# Reading a two-helix interface on a helix-turn-helix protein

## The target and its site

What is the target? It is a DNA-binding helix-turn-helix protein from Eubacterium, and the sequence shown may be only one domain of it. Proteins of this class typically use a small helical fold to read DNA.

Target sequence: MNKEPETFNSLEQIKKICKEQGISVYKLSKESGIPYSSLNNMFNRNTDPSLSTLTKICYGLNISLSDFFSPAPSNVLLLNDEDREFMQLYNLLPKTKKQRLRAYLDGLVDDERSR

What does the binder touch? The site combines helix and loop. Target residues Ser10, Leu51, Leu54, Thr55, Leu65, Ser66, Phe69, Leu89 and Leu92 lie in helices, while Phe8, Asn9, Asp48, Pro49, Ser50, Ser70, Pro71 and Ala72 lie in loops. The surface is therefore largely nonpolar, with an acidic residue, Asp48, at one edge.

What is the starting point? It is a minibinder of 79 residues, and it serves as the first template.

Starting binder: HFQYVFDQLYRYLERRAREYPDNREALRRVLSVAERFLRFLRRRYRRARANGGDDPGTEVVLERLEAFLARVERELARQ

Folding the sequences together gives this model.
């Protein structure tokens, strides 16, 4: 039995996530490295982005491709400026220091849970 | 570049399906992500052909993703 097709649209998803994160197209241009005119043309012409362009957009929105295609609301991926800055600093760390930070955070979380 | 990005998402979906083979909700989420990804790629492929272009890399990845979807659907039906 056929079900009605899902109405997923990549451009509408981008707009939705931008609205949820409070990010303008101009700020997305800055964060993704995509020229503002290119983003505007994409929306005005209703043109699906290439996979490469979509990857840059996701980077600018600080989400993964899997998050972008997820049916779950994007609110778990909404980061305020402080949290976004934290993630940017974290991403600059080499792998070994990321592992050390994760271990430290795990310890702090365990302390908050223990009695 | 295109194939690298596809492979990253594809491998992620495969890993998630293997991690939770008996969890219907997790498999449904993987299926939904894969279906949305497939729809996105199909629209790109149709636009490329309509404009007289050829995108054989997209055709190959479509076939791989369709086979993956079929496997996840079979796994859900088995449970």
């Amino acid at each position: 039995m056929n079900k009605e097709p899902e109405t997923f649209n990549s451009l509408e998803q981008i707009k939705k996530i931008c609205k949820e994160q409070g990010i303008s197209v101009y700020k997305l241009s800055k964060e993704s490295g995509i020229p503002y005119s290119s983003l505007n043309n994409m929306f005005n012409r209703n043109t699906d982005p290439s996979l490469s362009t979509l990857t840059k957009i996701c980077y600018g929105l600080n989400i993964s491709l899997s998050d972008f295609f997820s049916p779950a609301p994007s609110n778990v991926l909404l980061l305020n400026d402080e949290d976004r800055e934290f993630m940017q600093l974290y991403n600059l760390l080499p792998k070994t220091k990321k592992q050390r930070l994760r271990a430290y955070l795990d310890g702090l979380v365990d302390d908050e849970r223990s009695r | 570049h295109f194939q690298y990005v596809f492979d990253q998402l594809y491998r992620y979906l495969e890993r998630r399906a293997r991690e939770y083979p008996d969890n219907r909700e997790a498999l449904r989420r993987v299926l939904s992500v894969a279906e949305r990804f497939l729809r996105f790629l199909r629209r790109r492929y149709r636009r490329a052909r309509a404009n007289g272009g050829d995108d054989p890399g997209t055709e190959v990845v479509l076939e791989r993703l369709e086979a993956f979807l079929a496997r996840v659907e079979r796994e859900l039906a088995r449970q």

Its first two helices make nearly all the contacts. From helix 1, binder residues Phe2 and Val5 meet the target's Leu51, and Leu9 and Tyr12 reach toward Ser66. From helix 2, binder residues Ser32, Val33, Arg36, Phe37, Arg39, Phe40, Arg43 and Arg44 run along the target from Pro71 to Asp48.

How far can the outcomes be trusted? Every structure and every verdict here is a model's computed opinion of the interface; nothing was measured at the bench. Each trial changes the current template, and a mutation is kept only if the prediction improves.

## Helix 2, from Asp48 to Pro71

What happens if a lysine replaces the arginine near the end of the binder's helix 2, as in R47K? The mutation is predicted to be strongly deleterious, and the template stays as it is. Arg47 makes only marginal contact with the target's Asn46, Thr47 and Asp48. With Lys47, the model no longer settles on a trustworthy placement, so there are no new contacts to compare. Both side chains are positively charged, so a change of charge can't be the reason, and the old contacts don't explain so large a loss.

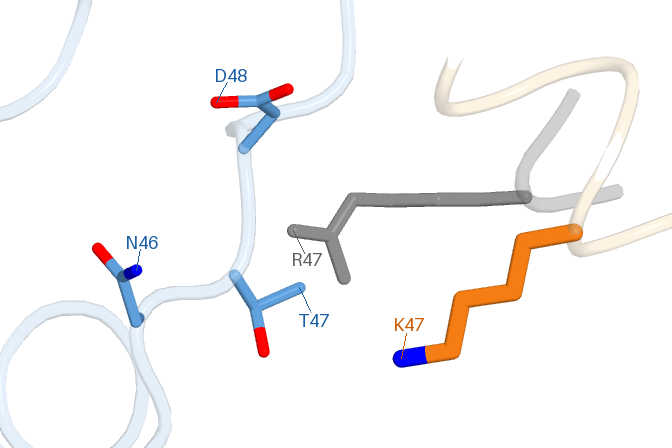
Close-up of R47K laid onto the earlier design's pose, with the old side chain gray, the new one orange, and target residues Asn46, Thr47 and Asp48 blue. Only one of the repeated predictions is pictured each time, with dashes for its possible hydrogen bonds; the text goes by what most predictions agree on, which may be fewer bonds.

Can helix 2 take two smaller side chains at once, F37V and R43S? Computed binding goes down by a large margin, and neither mutation is kept. In the template, binder Phe37 lies against the target's Phe69, and binder Arg43 forms a salt bridge with the target's Asp48. The double variant has no reliable predicted placement. Valine is smaller than phenylalanine and has no ring, and serine has no charge to offer Asp48, so either change could plausibly hurt. This trial can't divide the loss between them.

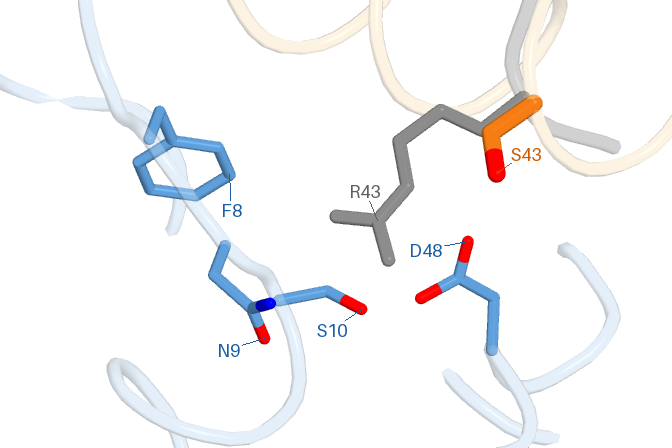
Close-up of R43S laid onto the earlier design's pose, with target residues Phe8, Asn9, Ser10 and Asp48.

What does one extra methyl group do at the start of helix 2, in S32T? It brings a large predicted gain, and S32T joins the template. Thr32 rests on the target's Pro71, just as Ser32 did. The listed differences are elsewhere: the side chain of binder Arg36 now hydrogen-bonds to the backbone of Phe69, Arg44 touches Asp48, and the Tyr45 side chain hydrogen-bonds to the backbone of Leu51. Threonine's added nonpolar surface probably suits a proline neighbor, though this alone may not account for the size of the gain.

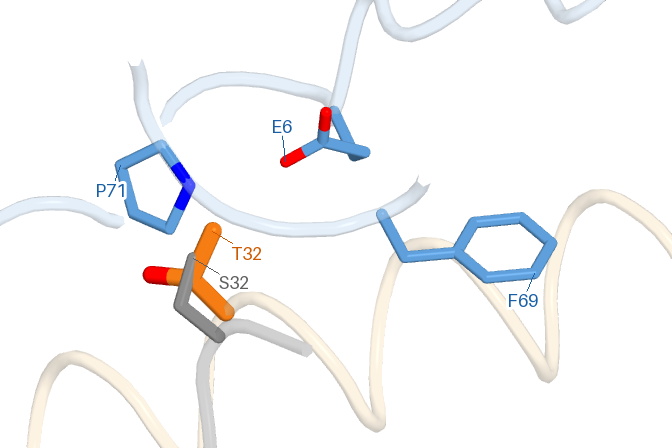
Close-up of S32T, with target residues Glu6, Phe69 and Pro71.

With Thr32 in place, can the phenylalanine in the middle of helix 2 become a threonine too, by F37T? This is predicted to be strongly deleterious, so Phe37 stays. Phe37 covers the target's Phe69, one aromatic ring against another. Once it is replaced, the model finds no dependable placement for the binder. Threonine is smaller, more polar and has no ring, which probably makes it a poor partner for Phe69.

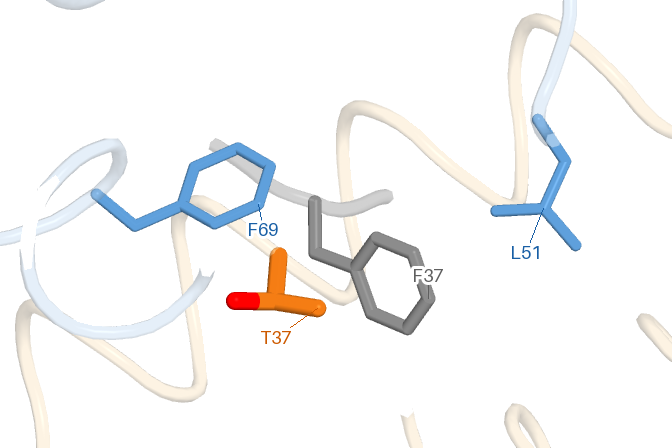
Close-up of F37T, with target residues Leu51 and Phe69.

## The loop at Asp48 and the helix at Leu51

Would an aromatic ring serve better than a charged chain at binder position 44, as in R44F? The prediction is a large loss, and the template keeps its arginine. Arg44 touches the target's Asp48, Pro49 and Ser50, whereas Phe44 keeps only Ser50. Two hydrogen bonds also disappear, from the Arg39 side chain to the backbone of Phe8 and from the Tyr45 side chain to the backbone of Leu51. A likely reason is that phenylalanine has no positive charge to place near acidic Asp48.

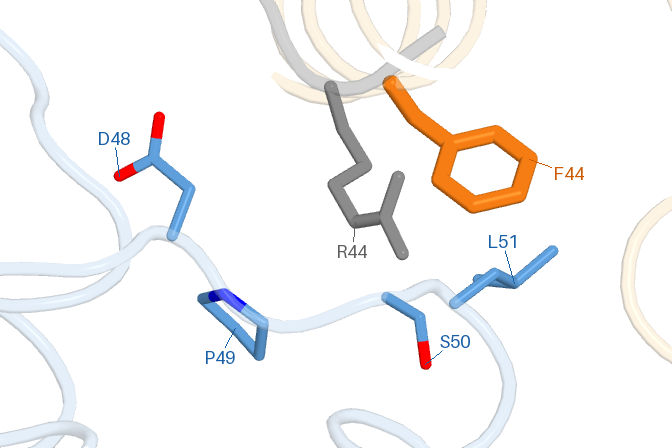
Close-up of R44F, with target residues Asp48, Pro49, Ser50 and Leu51.

What if the start of helix 1 changes at two places, F2N and V5P? Computed binding goes down sharply, and both mutations are dropped. Phe2 and Val5 both sit on the target's Leu51. Asn2 has no lasting contact with the target, while Pro5 still reaches Leu51. On helix 2, Arg44 loses Asp48 and Tyr45 loses its hydrogen bond to the Leu51 backbone. Polar asparagine is probably a weaker match for leucine than phenylalanine is, but the pair was changed together and the share of each is unknown.

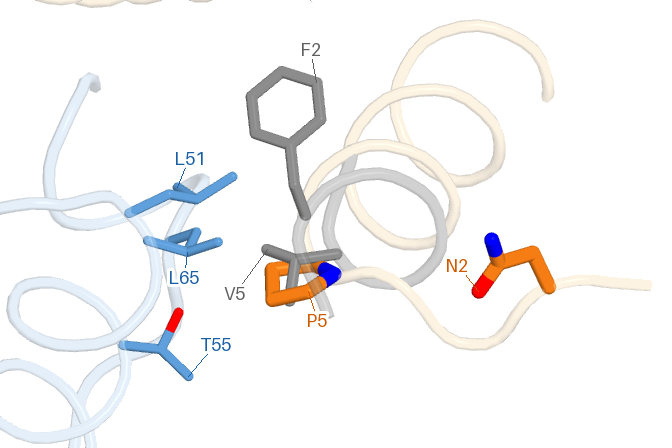
Close-up of V5P and F2N, with target residues Leu51, Thr55 and Leu65.

## Helix 2 between Phe69 and Phe8

Can helix 2 accept two small hydroxyl side chains, V33T and R43S? The pair is predicted to be deleterious by a wide margin, and the template is unchanged. Thr33 holds the same neighbors as Val33, the target's Phe69 and Ser70. Ser43, however, only grazes Asp48, and the salt bridge is gone. Arg39 also loses its hydrogen bond to the Phe8 backbone, and Arg44 loses Asp48 and Pro49. Losing a charge pair is a reasonable explanation for part of the drop, although V33T may contribute as well.

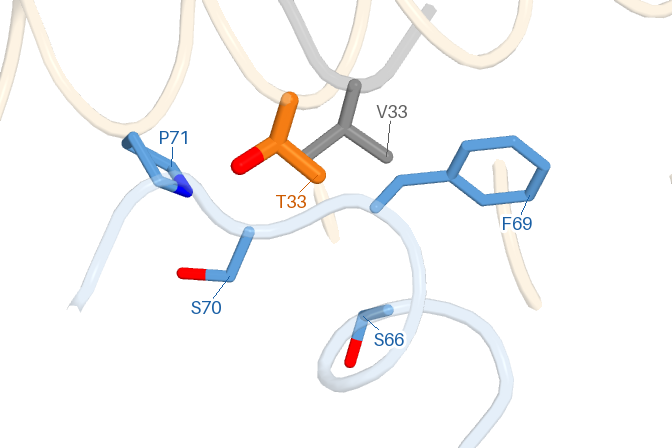
Close-up of V33T, with target residues Ser66, Phe69, Ser70 and Pro71.

What happens when a charge is reversed on helix 1 and another removed on helix 2, through E19K and R39I? There is a plain predicted gain, and both mutations enter the template. Position 19 has no steady contact with the target before or after. At position 39, the arginine touched Glu6 and Phe8 and its side chain hydrogen-bonded to the backbone of both. Ile39 gives up those bonds and Glu6, but stays against Phe8. Nonpolar isoleucine may simply suit that aromatic ring, yet the trial doesn't show which of the two mutations brings the benefit.

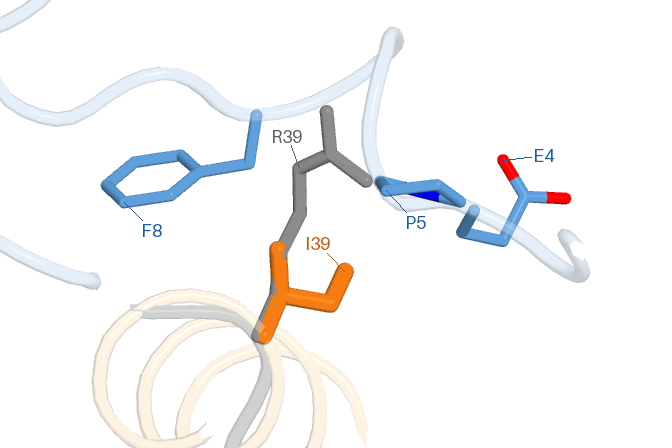
Close-up of R39I, with the old binder laid onto the new pose and target residues Glu4, Pro5 and Phe8.

## Binder position 44 and the target's Asp48 loop

Does R44F look different on this newer template? It is again predicted to be deleterious, this time by a plain rather than a large margin. Arg44 now has more to lose: it touches Asp48, Pro49 and Ser50, and its side chain hydrogen-bonds to the backbone of Asp48. Phe44 keeps only the Ser50 contact, and the Tyr45 bond to the Leu51 backbone goes too. The same inference holds as before, that an uncharged ring is a poor substitute beside an acidic residue.

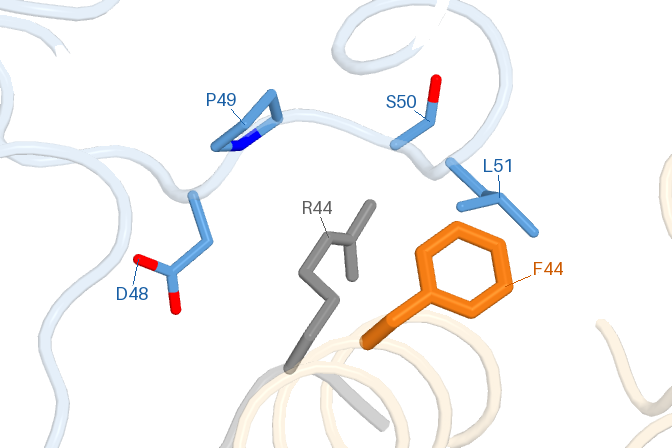
Close-up of R44F on the newer template, with target residues Asp48, Pro49, Ser50 and Leu51.

Would histidine, a ring that can carry some charge, do the job at that position in R44H? The answer is a large predicted loss, and Arg44 remains. His44 has no steady contact with the target at all. Nearby, the Arg47 side chain picks up a hydrogen bond to the Asp48 backbone, but Tyr45 loses its bond to the Leu51 backbone. Histidine is shorter than arginine and usually only partly charged, which may be why it can't fill the same role.

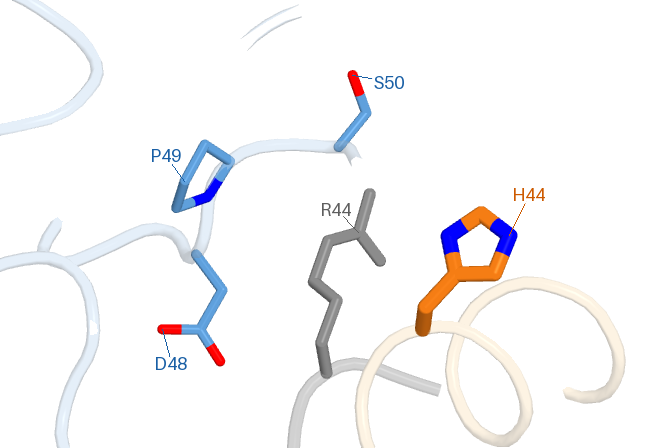
Close-up of R44H, with target residues Asp48, Pro49 and Ser50.

## The Phe69 patch and the edge at Leu92

What does V33T do when it is the only mutation? Computed binding goes down, by a plain margin. Thr33 touches the target's Phe69 and Ser70 exactly as Val33 does, and Ile39 even gains Thr7. The listed losses are on the other side of helix 2, where the Arg44 bond to the Asp48 backbone and the Tyr45 bond to the Leu51 backbone both vanish. Threonine is close to valine in size but more polar, so it is probably less at ease against Phe69.

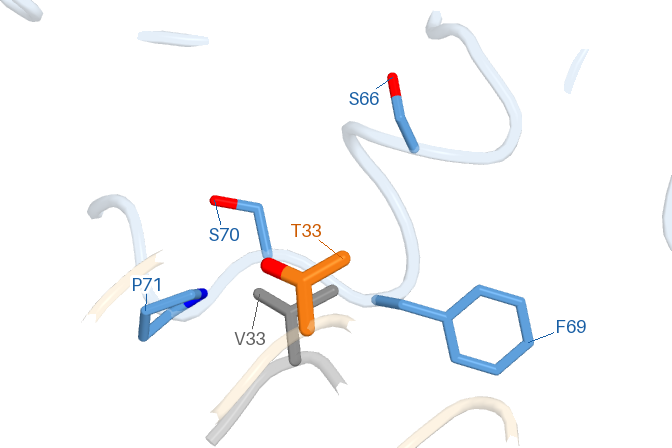
Close-up of V33T as a single mutation, with target residues Ser66, Phe69, Ser70 and Pro71.

Does the improved template tolerate F37T? No: the predicted loss is large once more. This time there is a pose to inspect, and in it Thr37 hardly meets the target's Phe69. Val5 gains Leu65 and Ile39 gains Thr7, but Arg44 loses its hydrogen bond to the Asp48 backbone along with its contacts to Asp48 and Pro49. The small, polar side chain seems unable to replace the ring that covered Phe69.

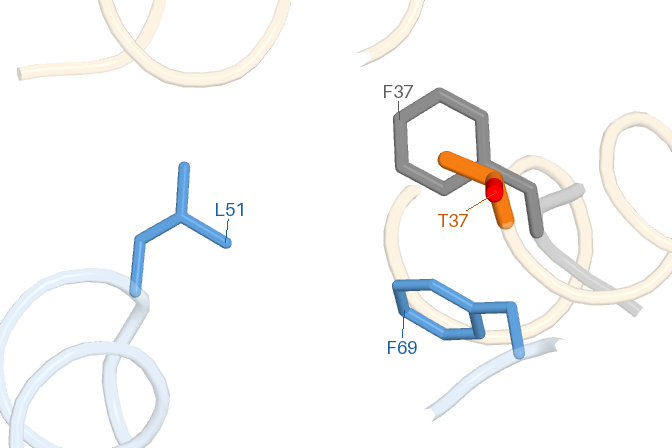
Close-up of F37T on the newer template, with target residues Leu51 and Phe69.

What if the loop between the binder's helices gains a negative charge, by N23D? The mutation is predicted to be neutral, and the template is left alone. Asn23 makes only a glancing contact with the target's Leu92, and Asp23 makes none that lasts. Ile39 picks up Thr7. Leucine offers no charge or polar group to either side chain, which fits a position where the swap matters little.

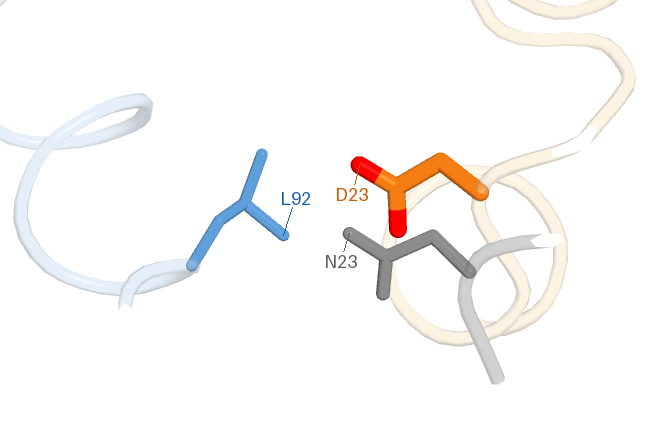
Close-up of N23D, with target residue Leu92.

## Both helices together

Does a proline in helix 1 change the picture for phenylalanine at position 44, in V5P with R44F? The pair gives a plain predicted loss and isn't kept. Pro5 stays on the target's Leu51, as Val5 did. Phe44 again holds only Ser50, without Asp48 or Pro49, and the Tyr45 bond to the Leu51 backbone is missing. R44F alone showed the same contact changes and a loss of similar size, so it may explain most of this result. What V5P adds remains unclear.

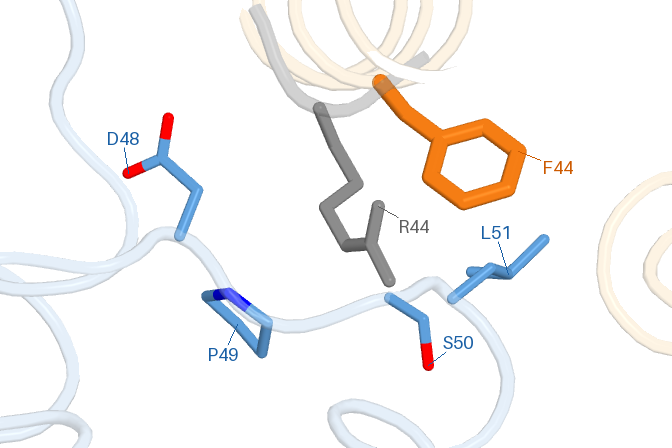
Close-up of R44F from the pair with V5P, with target residues Asp48, Pro49, Ser50 and Leu51.

If a more polar side chain doesn't help at position 33, what about a much larger one, V33W? It is predicted to be strongly deleterious. Val33 sits on the target's Phe69 and Ser70, but with Trp33 the model offers no placement it can stand behind. Tryptophan is aromatic like Phe69, yet far bulkier than valine, and there may not be room for it here.

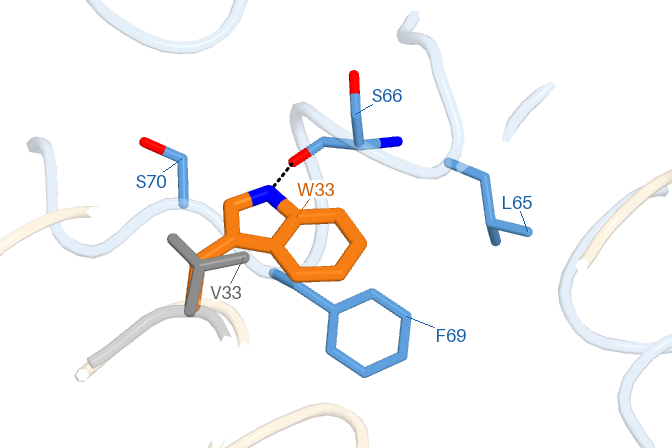
Close-up of V33W laid into the site, with target residues Leu65, Ser66, Phe69 and Ser70.

How does the pair V33T and R43S fare on the newer template? Computed binding goes down again, though less steeply than on the earlier one. Thr33 keeps Phe69 and Ser70. Ser43 manages a hydrogen bond to the target's Asp48, but the salt bridge made by Arg43 is lost. Arg44 no longer touches Asp48, Tyr45 loses the Leu51 backbone, and Ile39 gains Thr7. An uncharged serine probably can't match arginine beside an acid, but V33T is deleterious by itself, so the part played by R43S isn't settled.

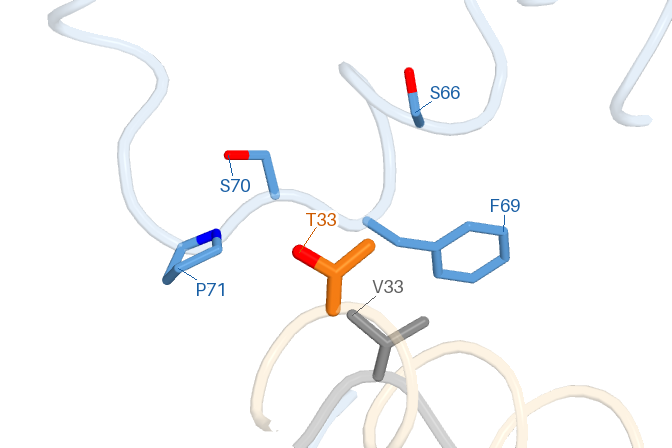
Close-up of V33T from the pair with R43S, with target residues Ser66, Phe69, Ser70 and Pro71.

Can N23D soften the effect of F37T when the two are combined? The pair carries a large predicted loss. Asp23 has no steady contact. Thr37 does stay against the target's Phe69 here, but Leu9 leaves Phe69, Val5 leaves Leu51 and Arg44 leaves Asp48, while Phe6 gains Leu51 and Ile39 gains Thr7. N23D was neutral alone and F37T was strongly deleterious alone, which points to the missing ring at position 37 as the likely cause.

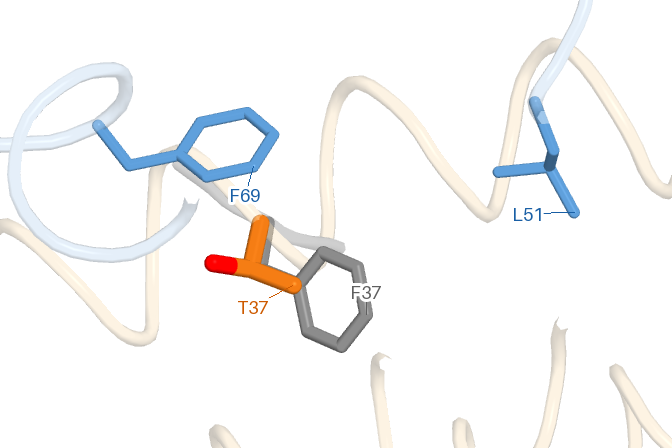
Close-up of F37T from the pair with N23D, with target residues Leu51 and Phe69.

Is the start of helix 1 more forgiving now, when F2N and V5P return together? The pair is still predicted to be deleterious, by a plain margin. Asn2 has no stable partner on the target, and Pro5 remains on Leu51. Arg44 loses Asp48 and Tyr45 loses its bond to the Leu51 backbone, while Ile39 gains Thr7. The likeliest weak point is a polar side chain where a nonpolar one faced leucine, though V5P can't be cleared.

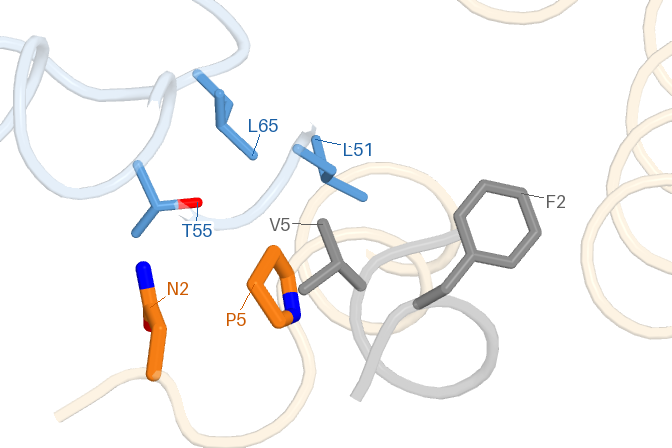
Close-up of V5P and F2N on the newer template, with target residues Leu51, Thr55 and Leu65.

What if F2N comes with N23D instead of the proline? Here too there is a plain predicted loss. Asn2 does touch the target's Leu51 this time, and Asp23 touches nothing steadily. Arg44 again loses Asp48, and Tyr45 loses its hydrogen bond to the Leu51 backbone. Since N23D was neutral alone, F2N is the more likely source of the loss, and asparagine's polarity is a plausible reason even with the contact kept.

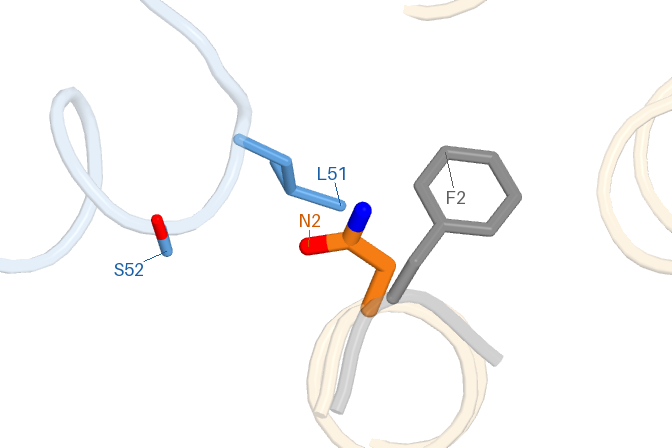
Close-up of F2N from the pair with N23D, with target residues Leu51 and Ser52.

## The design that remains

Which design stands at the end? It is the template that carries S32T, E19K and R39I, with a large predicted gain over the starting binder and a confidently modelled interface.

Final binder: HFQYVFDQLYRYLERRARKYPDNREALRRVLTVAERFLIFLRRRYRRARANGGDDPGTEVVLERLEAFLARVERELARQ

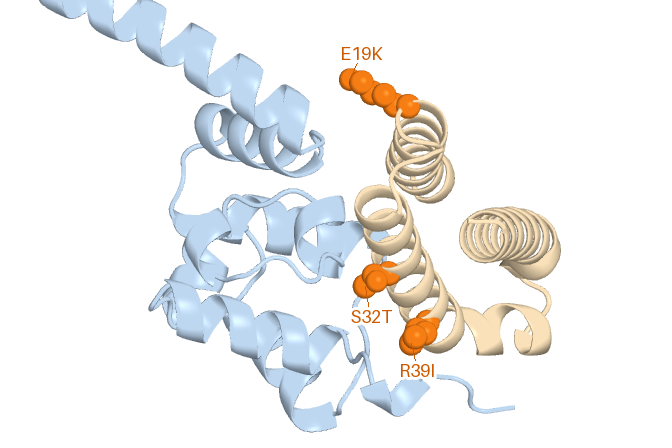
The whole final complex, with the target pale blue, the binder pale orange, and the side chains that differ from the start shown as orange spheres.

## What this target wants from a binder

Which positions carry the interface? The predictions favor a helix 2 that lays nonpolar side chains along the target's Phe69 and ends in positive charge near Asp48. Position 37 gives the clearest lesson: it wants phenylalanine, and threonine brought a large predicted loss every time. Position 33 favors valine, since threonine was worse and tryptophan much worse. Position 32 favors threonine over serine beside Pro71.

Where does charge belong? Position 44 favors arginine, because neither phenylalanine nor histidine kept its contacts with Asp48 and Pro49. Arginine at position 43 also looks valuable for its salt bridge with Asp48, but it was only ever changed alongside another residue. Arginine at position 47 is favored over lysine for reasons the contacts don't reveal.

What about the rest? At position 2, a nonpolar side chain such as phenylalanine seems to suit Leu51 better than asparagine, though that mutation never appeared alone. Proline at position 5 is unresolved for the same reason. Isoleucine at position 39 fits well against Phe8, but its gain is shared with E19K. Position 23 looks free to vary between asparagine and aspartate.

What should a designer avoid? The predictions speak against polar or undersized side chains facing Phe69, excess bulk at position 33, and the loss of arginine near Asp48. It is also worth watching Tyr45, which was never mutated itself: its hydrogen bond to the Leu51 backbone disappeared in many of the weaker variants, even when the mutation was elsewhere.